# Editing an antibody Fv against IbaG/YrbA

The target was the acid stress-induced BolA-like protein IbaG/YrbA from Pleionea mediterranea.

Target sequence: MAPEEIKQILEQAFDGADVAADGDGSHFKVRLVSETFDGLRPVKKQQMVYQVLNDHIKSGAIHALSIETYTPQEWEKASKLQLG

Starting Fv, numbered sequentially along its heavy (H:) and light (L:) chains: VH: EVQLVESGGDLVKPGGSLKLSCAASGFTFSYRAMSWVRQTPDKRLEWVATILLSGDSTYYPDSVKGRFTISRDNAKNTLYLQMSSLKSEDSAMYYCARNSLFSPGTFDYWGQGTLVTVSA VL: DIVMTQSPSSLTVTAGEKVTMSCTSSQSIPENLDGNLYLTWYQQKPGQPPKVLIYWASKRDSGVPDRFTGSGSGTDFTLTISSVQAEDLAVYYCQNAGKGPLTFGGGTKLELK

Computed backbone of the complex, before any changes:
């Protein structure tokens, strides 16, 4: 499974979200920025992403998945720490 | 499809001012850090400015600090560069660039550029 | 400031040859929490803006052919093209993407015979 396919699936499921995906065909990393994560606990945000990709995880197309989810405010804070 | 379209490049005299604009589409503009990068006539690339999502945090190299101001209007999906006290060394193609989500100091999309020439 | 030095400044090769170009930084390039280095390679074809080829020193951007390989650590980085194609005619730039001021190498121009 290609990282671009995962990115497209997540973009369709999270309308207006900013999505990045990377991987080696077995282990994948995703980073999502969306206002829809506002007020949600970390476990809930993770569950929302897993639910969208669940069929591909069950089929073995995704062996391992690292998920990072941010509101825009959380992402800006993270960016200051890196760039600042 | 991501698009970045720069405008406002012109011929100006030393000491002059210009304001560049960049119209963005095809992504959620307010969720991305944005930058200006210039290419001088000898083909060297120089980072010019970066602005974070809200517009409250800006970063500049010493060569332009105090003379250039990066800004953004998230409601209009537009990035700006206000240039003042222009020098001949500022002559370049100015690119609007989007910062990568995985590598924020990387510029993952570039416009076609707008040409600034500073000449007596 | 981290100074990025590229060599050679230009290369002329025959299609199908393997090409290796060097990028050296004056200081160690920062890394993310997973140990990935903030070193980026760009390709700029004639008349076009730069385009990302490699980020994190070794990760190909989406759509970049397998013939492009980035490697290196610390201060010494390489870009390798395993079998040069006609469409690879470009200038290649490395970039410090991890520590302000963000800085670029002077470029390596690839020409084909």
């Amino acid at each position: 499974m290609a990282p671009e396919e995962i990115k497209q699936i997540l973009e369709q499921a999270f309308d207006g979200a900013d999505v990045a995906a990377d991987g080696d065909g077995s282990h994948f990393k995703v980073r999502l920025v969306s206002e829809t994560f506002d007020g949600l606990r970390p476990v809930k945000k993770q569950q929302m992403v897993y639910q969208v990709l669940n069929d591909h995880i069950k089929s073995g197309a995704i062996h391992a998945l690292s998920i990072e989810t941010y509101t825009p405010q959380e992402w800006e804070k993270a960016s200051k720490l890196q760039l600042g | 499809e991501v698009q970045l379209v720069e405008s406002g490049g012109d011929l100006v005299k030393p000491g002059g001012s210009l304001k560049l604009s960049c119209a963005a589409s095809g992504f959620t503009f307010s969720y991305r850090a944005m930058s200006w990068v210039r290419q001088t006539p000898d083909k060297r690339l120089e980072w010019v400015a970066t602005i974070l999502l809200s517009g409250d945090s800006t970063y500049y190299p010493d060569s332009v600090k105090g003379r250039f101001t990066i800004s953004r209007d998230n409601a209009k999906n537009t990035l700006y560069l206000q240039m003042s006290s222009l020098k001949s060394e500022d002559s370049a193609m100015y690119y609007c660039a989007r910062n990568s989500l995985f590598s924020p100091g990387t510029f993952d999309y570039w416009g076609q550029g707008t040409l600034v020439t500073v000449s007596a | 400031d981290i100074v990025m030095t590229q060599s050679p400044s230009s290369l002329t090769v025959t299609a199908g040859e393997k090409v290796t170009m060097s990028c050296t930084s004056s200081q160690s390039i920062p890394e993310n929490l997973d140990g990935n280095l903030y070193l980026t390679w760009y390709q700029q074809k004639p008349g076009q803006p730069p385009k990302v080829l490699i980020y994190w020193a070794s990760k190909r951007d989406s759509g970049v052919p397998d013939r492009f390989t980035g490697s290196g650590s610390g201060t010494d980085f390489t870009l390798t093209i395993s079998s040069v194609q006609a469409e690879d005619l470009a200038v290649y730039y490395c970039q410090n993407a991890g520590k302000g001021p963000l800085t670029f190498g002077g470029g390596t121009k690839l020409e084909l015979k």

All structures and binding outcomes here were predicted by computation, and none was measured.

## H:Leu101Tyr, H:Pro104Val and L:Tyr55Leu

The first variant combined H:Leu101Tyr and H:Pro104Val in CDR-H3 with the framework edit L:Tyr55Leu, and predicted affinity fell sharply. H:Tyr101 kept leucine's contacts, including those along the target's Asp18–Ala20 strand, and added a hydrogen bond to Asp18. H:Val104 traded target Trp75 for Ser79.

Leucine at L:55 could not replace tyrosine's hydrogen bond to target Asp22. The L:Lys59 salt bridge to that aspartate also vanished, as did the H:Thr28 hydrogen bond to the target's Gly16 backbone. Leaving Asp22 without these partners was a plausible cost, although no edit was isolated. The starting design remained the parent sequence.

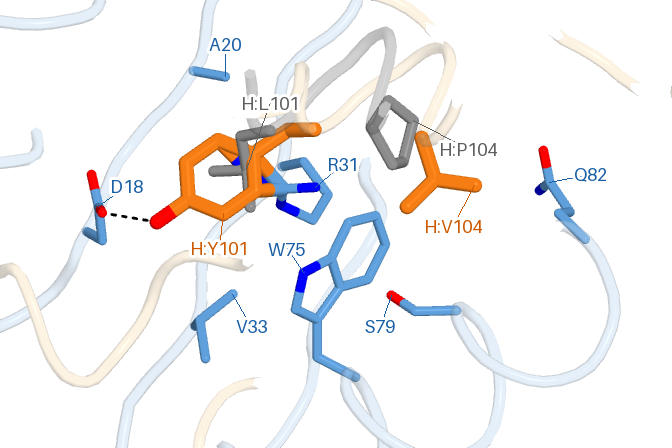
H:Leu101Tyr and H:Pro104Val near target Asp18, Arg31, Trp75 and Gln82, with old side chains in gray, new ones in orange and target residues in blue. These views use one predicted model apiece and draw its polar contacts as dashes; the text counts only contacts that most of the models share.

## L:Lys59Arg

L:Lys59Arg, in CDR-L2, gave a predicted gain. Lysine had lain against target Asp22 and formed a salt bridge, which arginine preserved, while H:Leu101 picked up a contact with target Val33. Arginine's flat guanidinium group pairs well with a carboxylate and may have made the better bridge. This variant became the parent sequence.

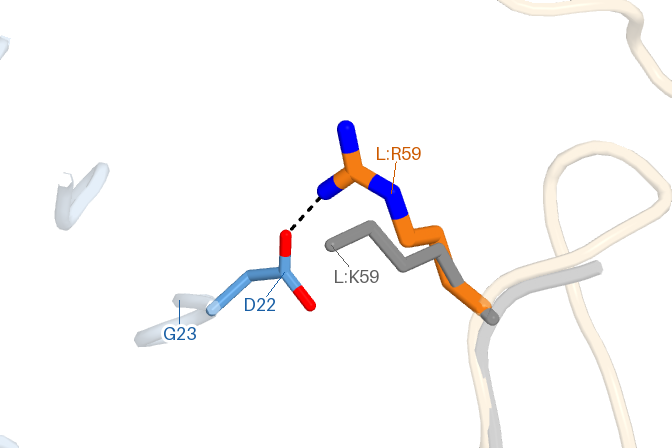
L:Lys59Arg beside target Asp22 and Gly23.

## H:Arg32Ser, H:Ser54Leu and L:Tyr55Asn

Together, H:Arg32Ser, H:Ser54Leu and L:Tyr55Asn underperformed in silico. In CDR-H1, serine only grazed target Asp18, where arginine had made a salt bridge. In CDR-H2, leucine kept the backbone hydrogen bond to target Glu76 but lost the one from serine's hydroxyl, and H:Asp56 now lay near that like-charged glutamate. L:Asn55 no longer held target Asp22.

Each edit thus took a polar partner from an acidic residue, so the loss could not be assigned to any one. All were discarded.

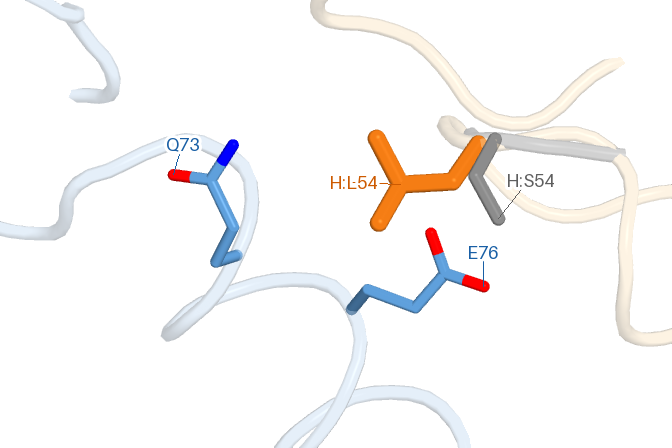
H:Ser54Leu with target Gln73 and Glu76.

## H:Phe102Leu

With H:Phe102Leu in CDR-H3, predicted affinity increased. Phenylalanine had spread across the target's sheet, over Ala20–Asp22 and Lys29–Arg31. Leucine covered less, resting on Ala20 and Asp22, but its backbone made a hydrogen bond to Arg31. L:Tyr55 and L:Trp56 also closed against target Asp22. The smaller side chain perhaps let the loop and the light chain seat more snugly, and it was carried forward.

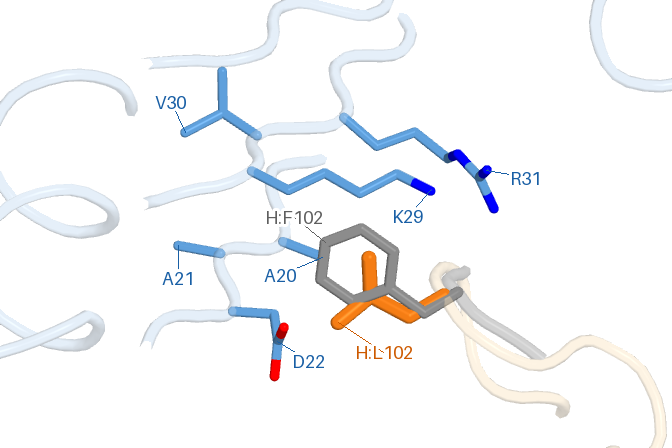
H:Phe102Leu over target Ala20–Asp22 and Lys29–Arg31.

## H:Tyr31Ile

The CDR-H1 variant H:Tyr31Ile was predicted to bind worse than the parent sequence. Tyrosine had lain against target Asp18, Val33, Ser34, Glu35 and Pro72, with a hydrogen bond to the Glu35 backbone. Isoleucine touched Ala17 but gave up Ser34, Glu35 and that bond, probably because it was shorter and had no hydroxyl. Tyrosine stayed.

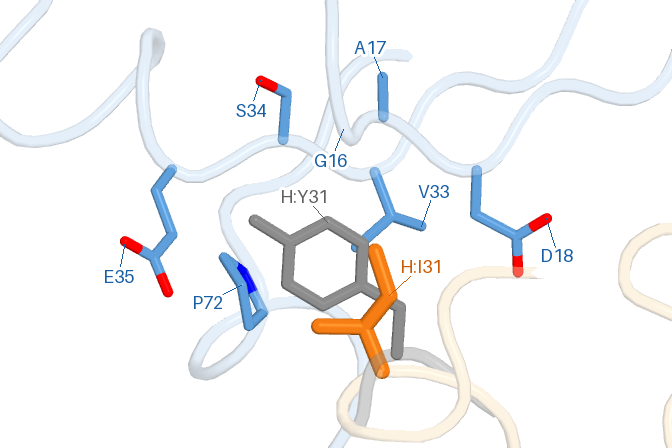
H:Tyr31Ile among target Asp18, Val33, Glu35 and Pro72.

## H:Leu52Glu

H:Leu52Glu brought a large predicted loss, and the complex could no longer be modelled with confidence. This CDR-H2 leucine had rested on Glu76, Ser79 and Lys80 of a target helix. Although Lys80 might seem to invite an acid, glutamate would have replaced a nonpolar contact with a negative charge close to Glu76. Without a reliable pose, that explanation remained tentative. The edit was dropped.

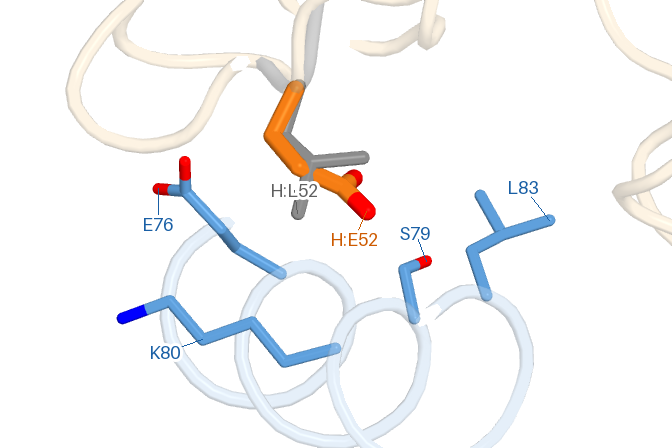
H:Leu52Glu, with the variant laid onto the earlier pose, beside target Glu76, Ser79, Lys80 and Leu83.

## L:Arg59Leu

Predicted affinity dropped steeply with L:Arg59Leu. Leucine still touched target Asp22 but could not form the salt bridge. H:Tyr59 also lost contact with target Leu83, and L:Tyr55 lay less closely against Asp22. Nonpolar contact appeared to be a poor substitute for charge here, and arginine was retained.

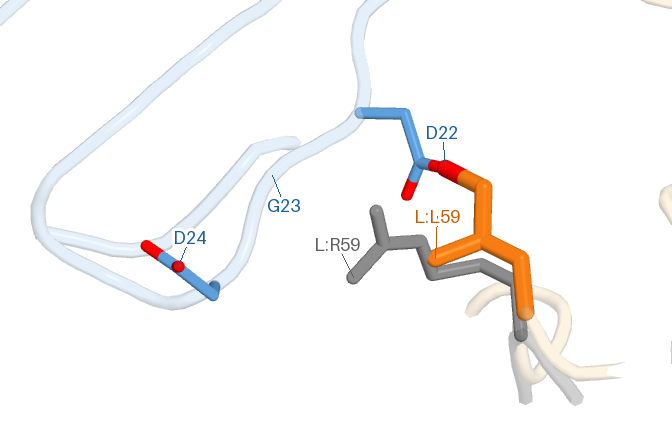
L:Arg59Leu next to target Asp22, Gly23 and Asp24.

## L:Arg59Tyr

L:Arg59Tyr underperformed by a wide margin in silico. The ring lay against target Asp22 without a salt bridge, while the contacts of L:Trp56 with Asp22 and H:Tyr59 with target Leu83 disappeared. Both neutral replacements had fared badly, whereas lysine and arginine each bridged to Asp22, suggesting a need for positive charge. The parent sequence was unchanged.

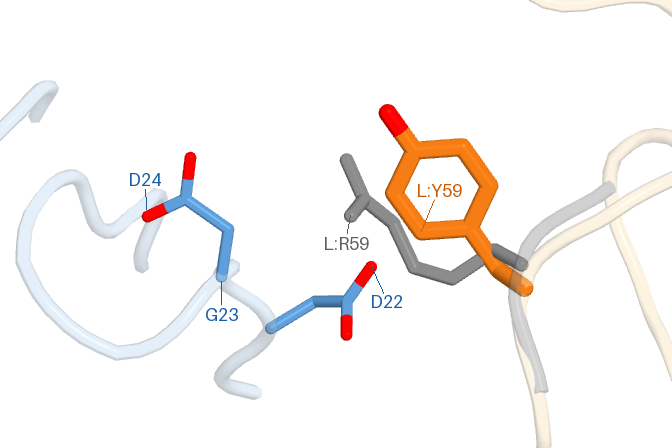
L:Arg59Tyr next to target Asp22, Gly23 and Asp24.

## H:Tyr31Trp

H:Tyr31Trp decreased predicted affinity. Tryptophan covered target Val33, Ser34, Glu35 and Pro72 and reached Ala17, but lost Asp18 and the hydrogen bond to the Glu35 backbone. A larger ring apparently could not make up for tyrosine's fit and hydroxyl, so it was not adopted.

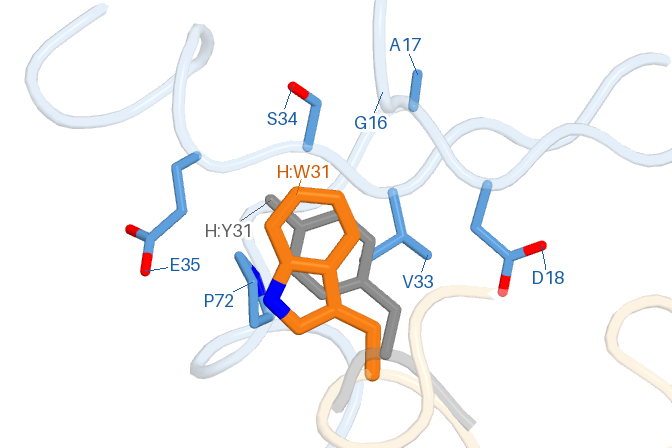
H:Tyr31Trp among target Ala17, Asp18, Val33, Glu35 and Pro72.

## H:Leu102Val

The H:Leu102Val variant was predicted to bind far worse. The Fv took a different pose, with valine against target Lys29, Ser66 and Glu68, and leucine's contacts with Ala20, Asp22 and Arg31 were gone. Shrinking phenylalanine to leucine had helped, but short, β-branched valine may have been unable to fill the same spot. Leucine was kept.

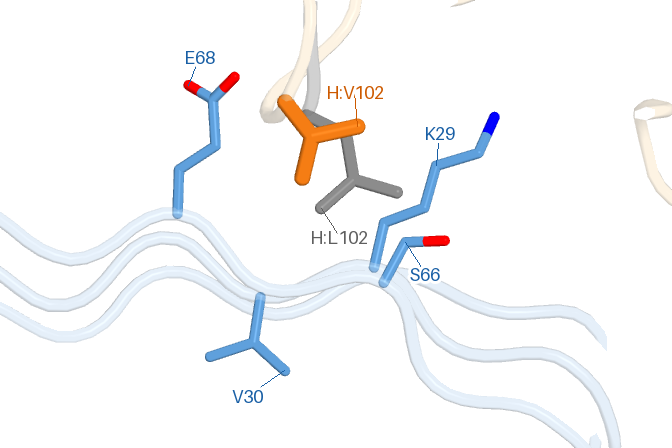
H:Leu102Val, with the old binder laid onto the new pose, near target Lys29, Val30, Ser66 and Glu68.

## H:Tyr31Ser

For H:Tyr31Ser, the predicted loss was large. The pose changed, and serine made no lasting contact with the target. It had a hydroxyl, but presumably lacked the bulk to cover target Val33 and Pro72 or the reach to find Glu35. The edit was set aside.

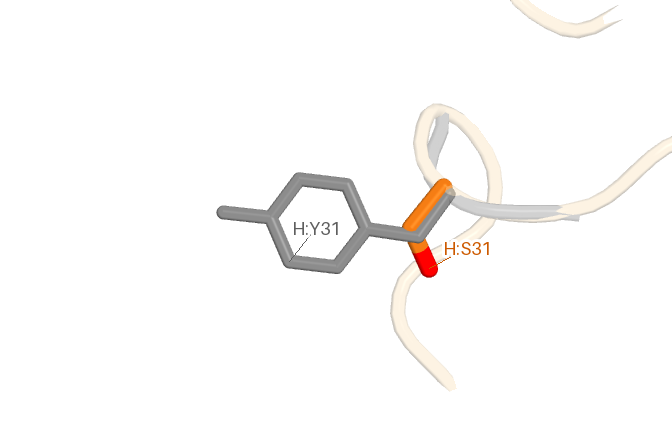
H:Tyr31Ser, with the old binder laid onto the new pose and no target residue close enough to draw.

## L:Ser62Lys

L:Ser62Lys, in CDR-L2, left predicted affinity about the same. Serine's hydrogen bond to Glu4, on a target helix, became a salt bridge. Exchanging one polar interaction for another may have offered little, given the cost of ordering and desolvating a lysine. The parent sequence kept serine.

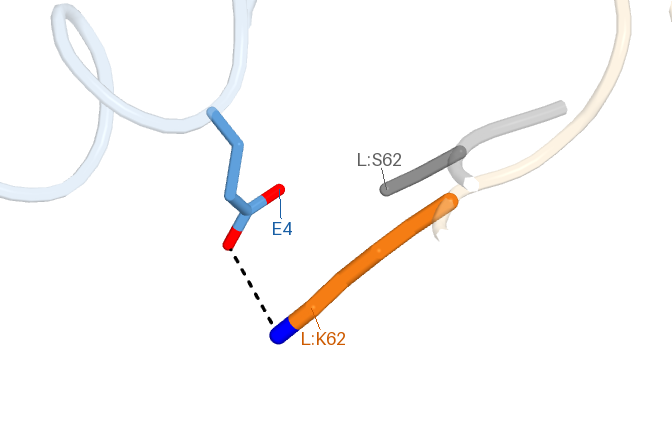
L:Ser62Lys beside target Glu4.

## H:Tyr31Asn

With H:Tyr31Asn, predicted affinity fell a long way. As with serine, the Fv shifted pose and the new residue had no stable target contact. The bulkier isoleucine and tryptophan had cost less than these small polar residues, suggesting that nonpolar bulk anchored the pose and tyrosine's hydrogen bond added to it. Tyrosine again stayed.

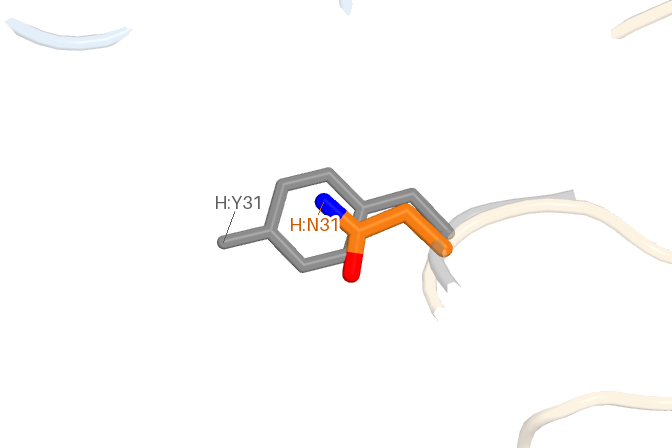
H:Tyr31Asn, with the old binder laid onto the new pose and no target residue near enough to show.

## H:Pro104Val, L:Asn32Asp and L:Leu33Lys

A variant joining H:Pro104Val with the CDR-L1 edits L:Asn32Asp and L:Leu33Lys outperformed the parent sequence in silico. Valine again exchanged target Trp75 for Ser79 while keeping Gln82 and Leu83. L:Asp32, like the asparagine before it, only brushed target Lys29. L:Lys33 formed a salt bridge to target Glu68, where leucine had made no consistent contact. Elsewhere, the L:Ala97 backbone gained a hydrogen bond to target Gln82, and H:Tyr59 let go of target Gly84.

The new bridge was an appealing explanation, but no variant separated the edits. Valine's presence here did suggest that it had not, by itself, sunk the first variant. All three edits entered the parent sequence.

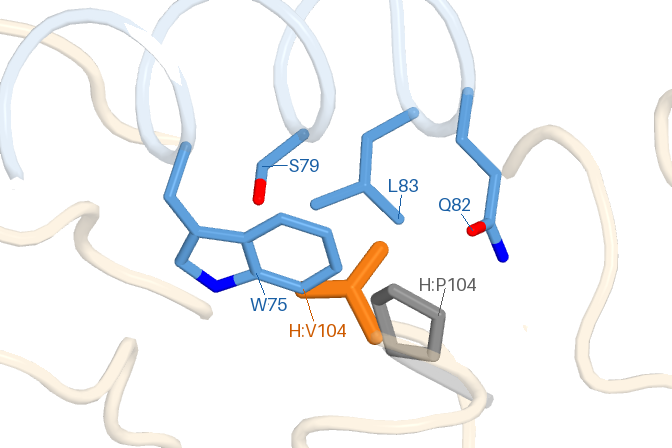
H:Pro104Val with target Trp75, Ser79, Gln82 and Leu83.

## H:Leu53Ile

H:Leu53Ile, in CDR-H2, produced a predicted loss. Isoleucine kept target Pro72 and Glu76 but no longer touched Trp75, probably because its branch lies nearer the backbone. Target Gln82 gained a hydrogen bond with the H:Val104 backbone and lost the one with L:Tyr38. Leucine was retained.

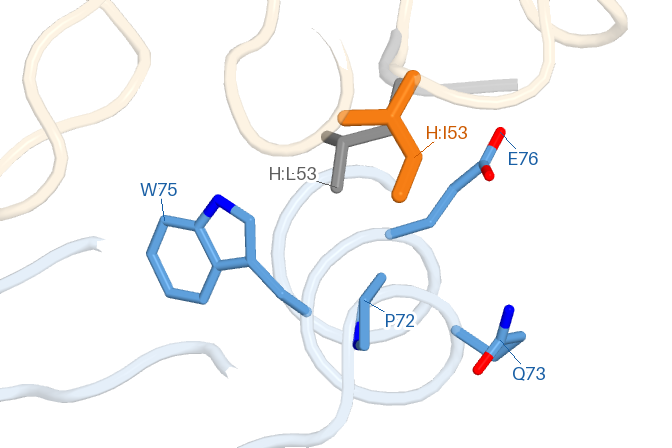
H:Leu53Ile against target Pro72, Gln73, Trp75 and Glu76.

## The final design and what the target favors

The best design carried H:Phe102Leu, H:Pro104Val, L:Asn32Asp, L:Leu33Lys and L:Lys59Arg. It was predicted to bind far better than the start, with a confidently modelled interface.

Final Fv: VH: EVQLVESGGDLVKPGGSLKLSCAASGFTFSYRAMSWVRQTPDKRLEWVATILLSGDSTYYPDSVKGRFTISRDNAKNTLYLQMSSLKSEDSAMYYCARNSLLSVGTFDYWGQGTLVTVSA VL: DIVMTQSPSSLTVTAGEKVTMSCTSSQSIPEDKDGNLYLTWYQQKPGQPPKVLIYWASRRDSGVPDRFTGSGSGTDFTLTISSVQAEDLAVYYCQNAGKGPLTFGGGTKLELK

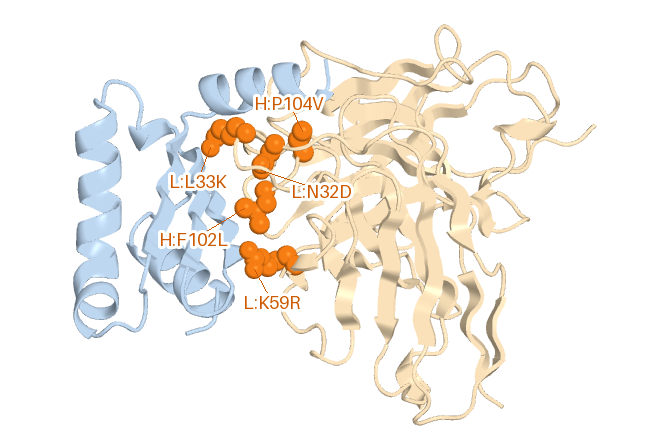
The final complex, with the target in pale blue, the binder in pale orange and the side chains that differ from the start as orange spheres.

The predictions favored closely fitted side chains at the heavy-chain anchors: tyrosine at H:31 against target Val33, Glu35 and Pro72, leucines at H:52 and H:53 along the target's Pro72–Lys80 stretch, and leucine at H:102 on its sheet. H:Leu101 and H:Val104 filled out this surface.

Around these anchors, they favored positive or hydrogen-bonding partners for the target's acids, most clearly arginine at L:59 for Asp22. Support was less direct for L:Tyr55 at Asp22, H:Arg32 at Asp18, H:Ser54 at Glu76 and L:Lys33 at Glu68, which were only edited in combination. An extra bridge to target Glu4 brought no predicted benefit.

By these predictions, the things to avoid were a neutral residue at L:59, glutamate at H:52, small polar residues at H:31, and β-branched replacements for the leucines at H:53 and H:102.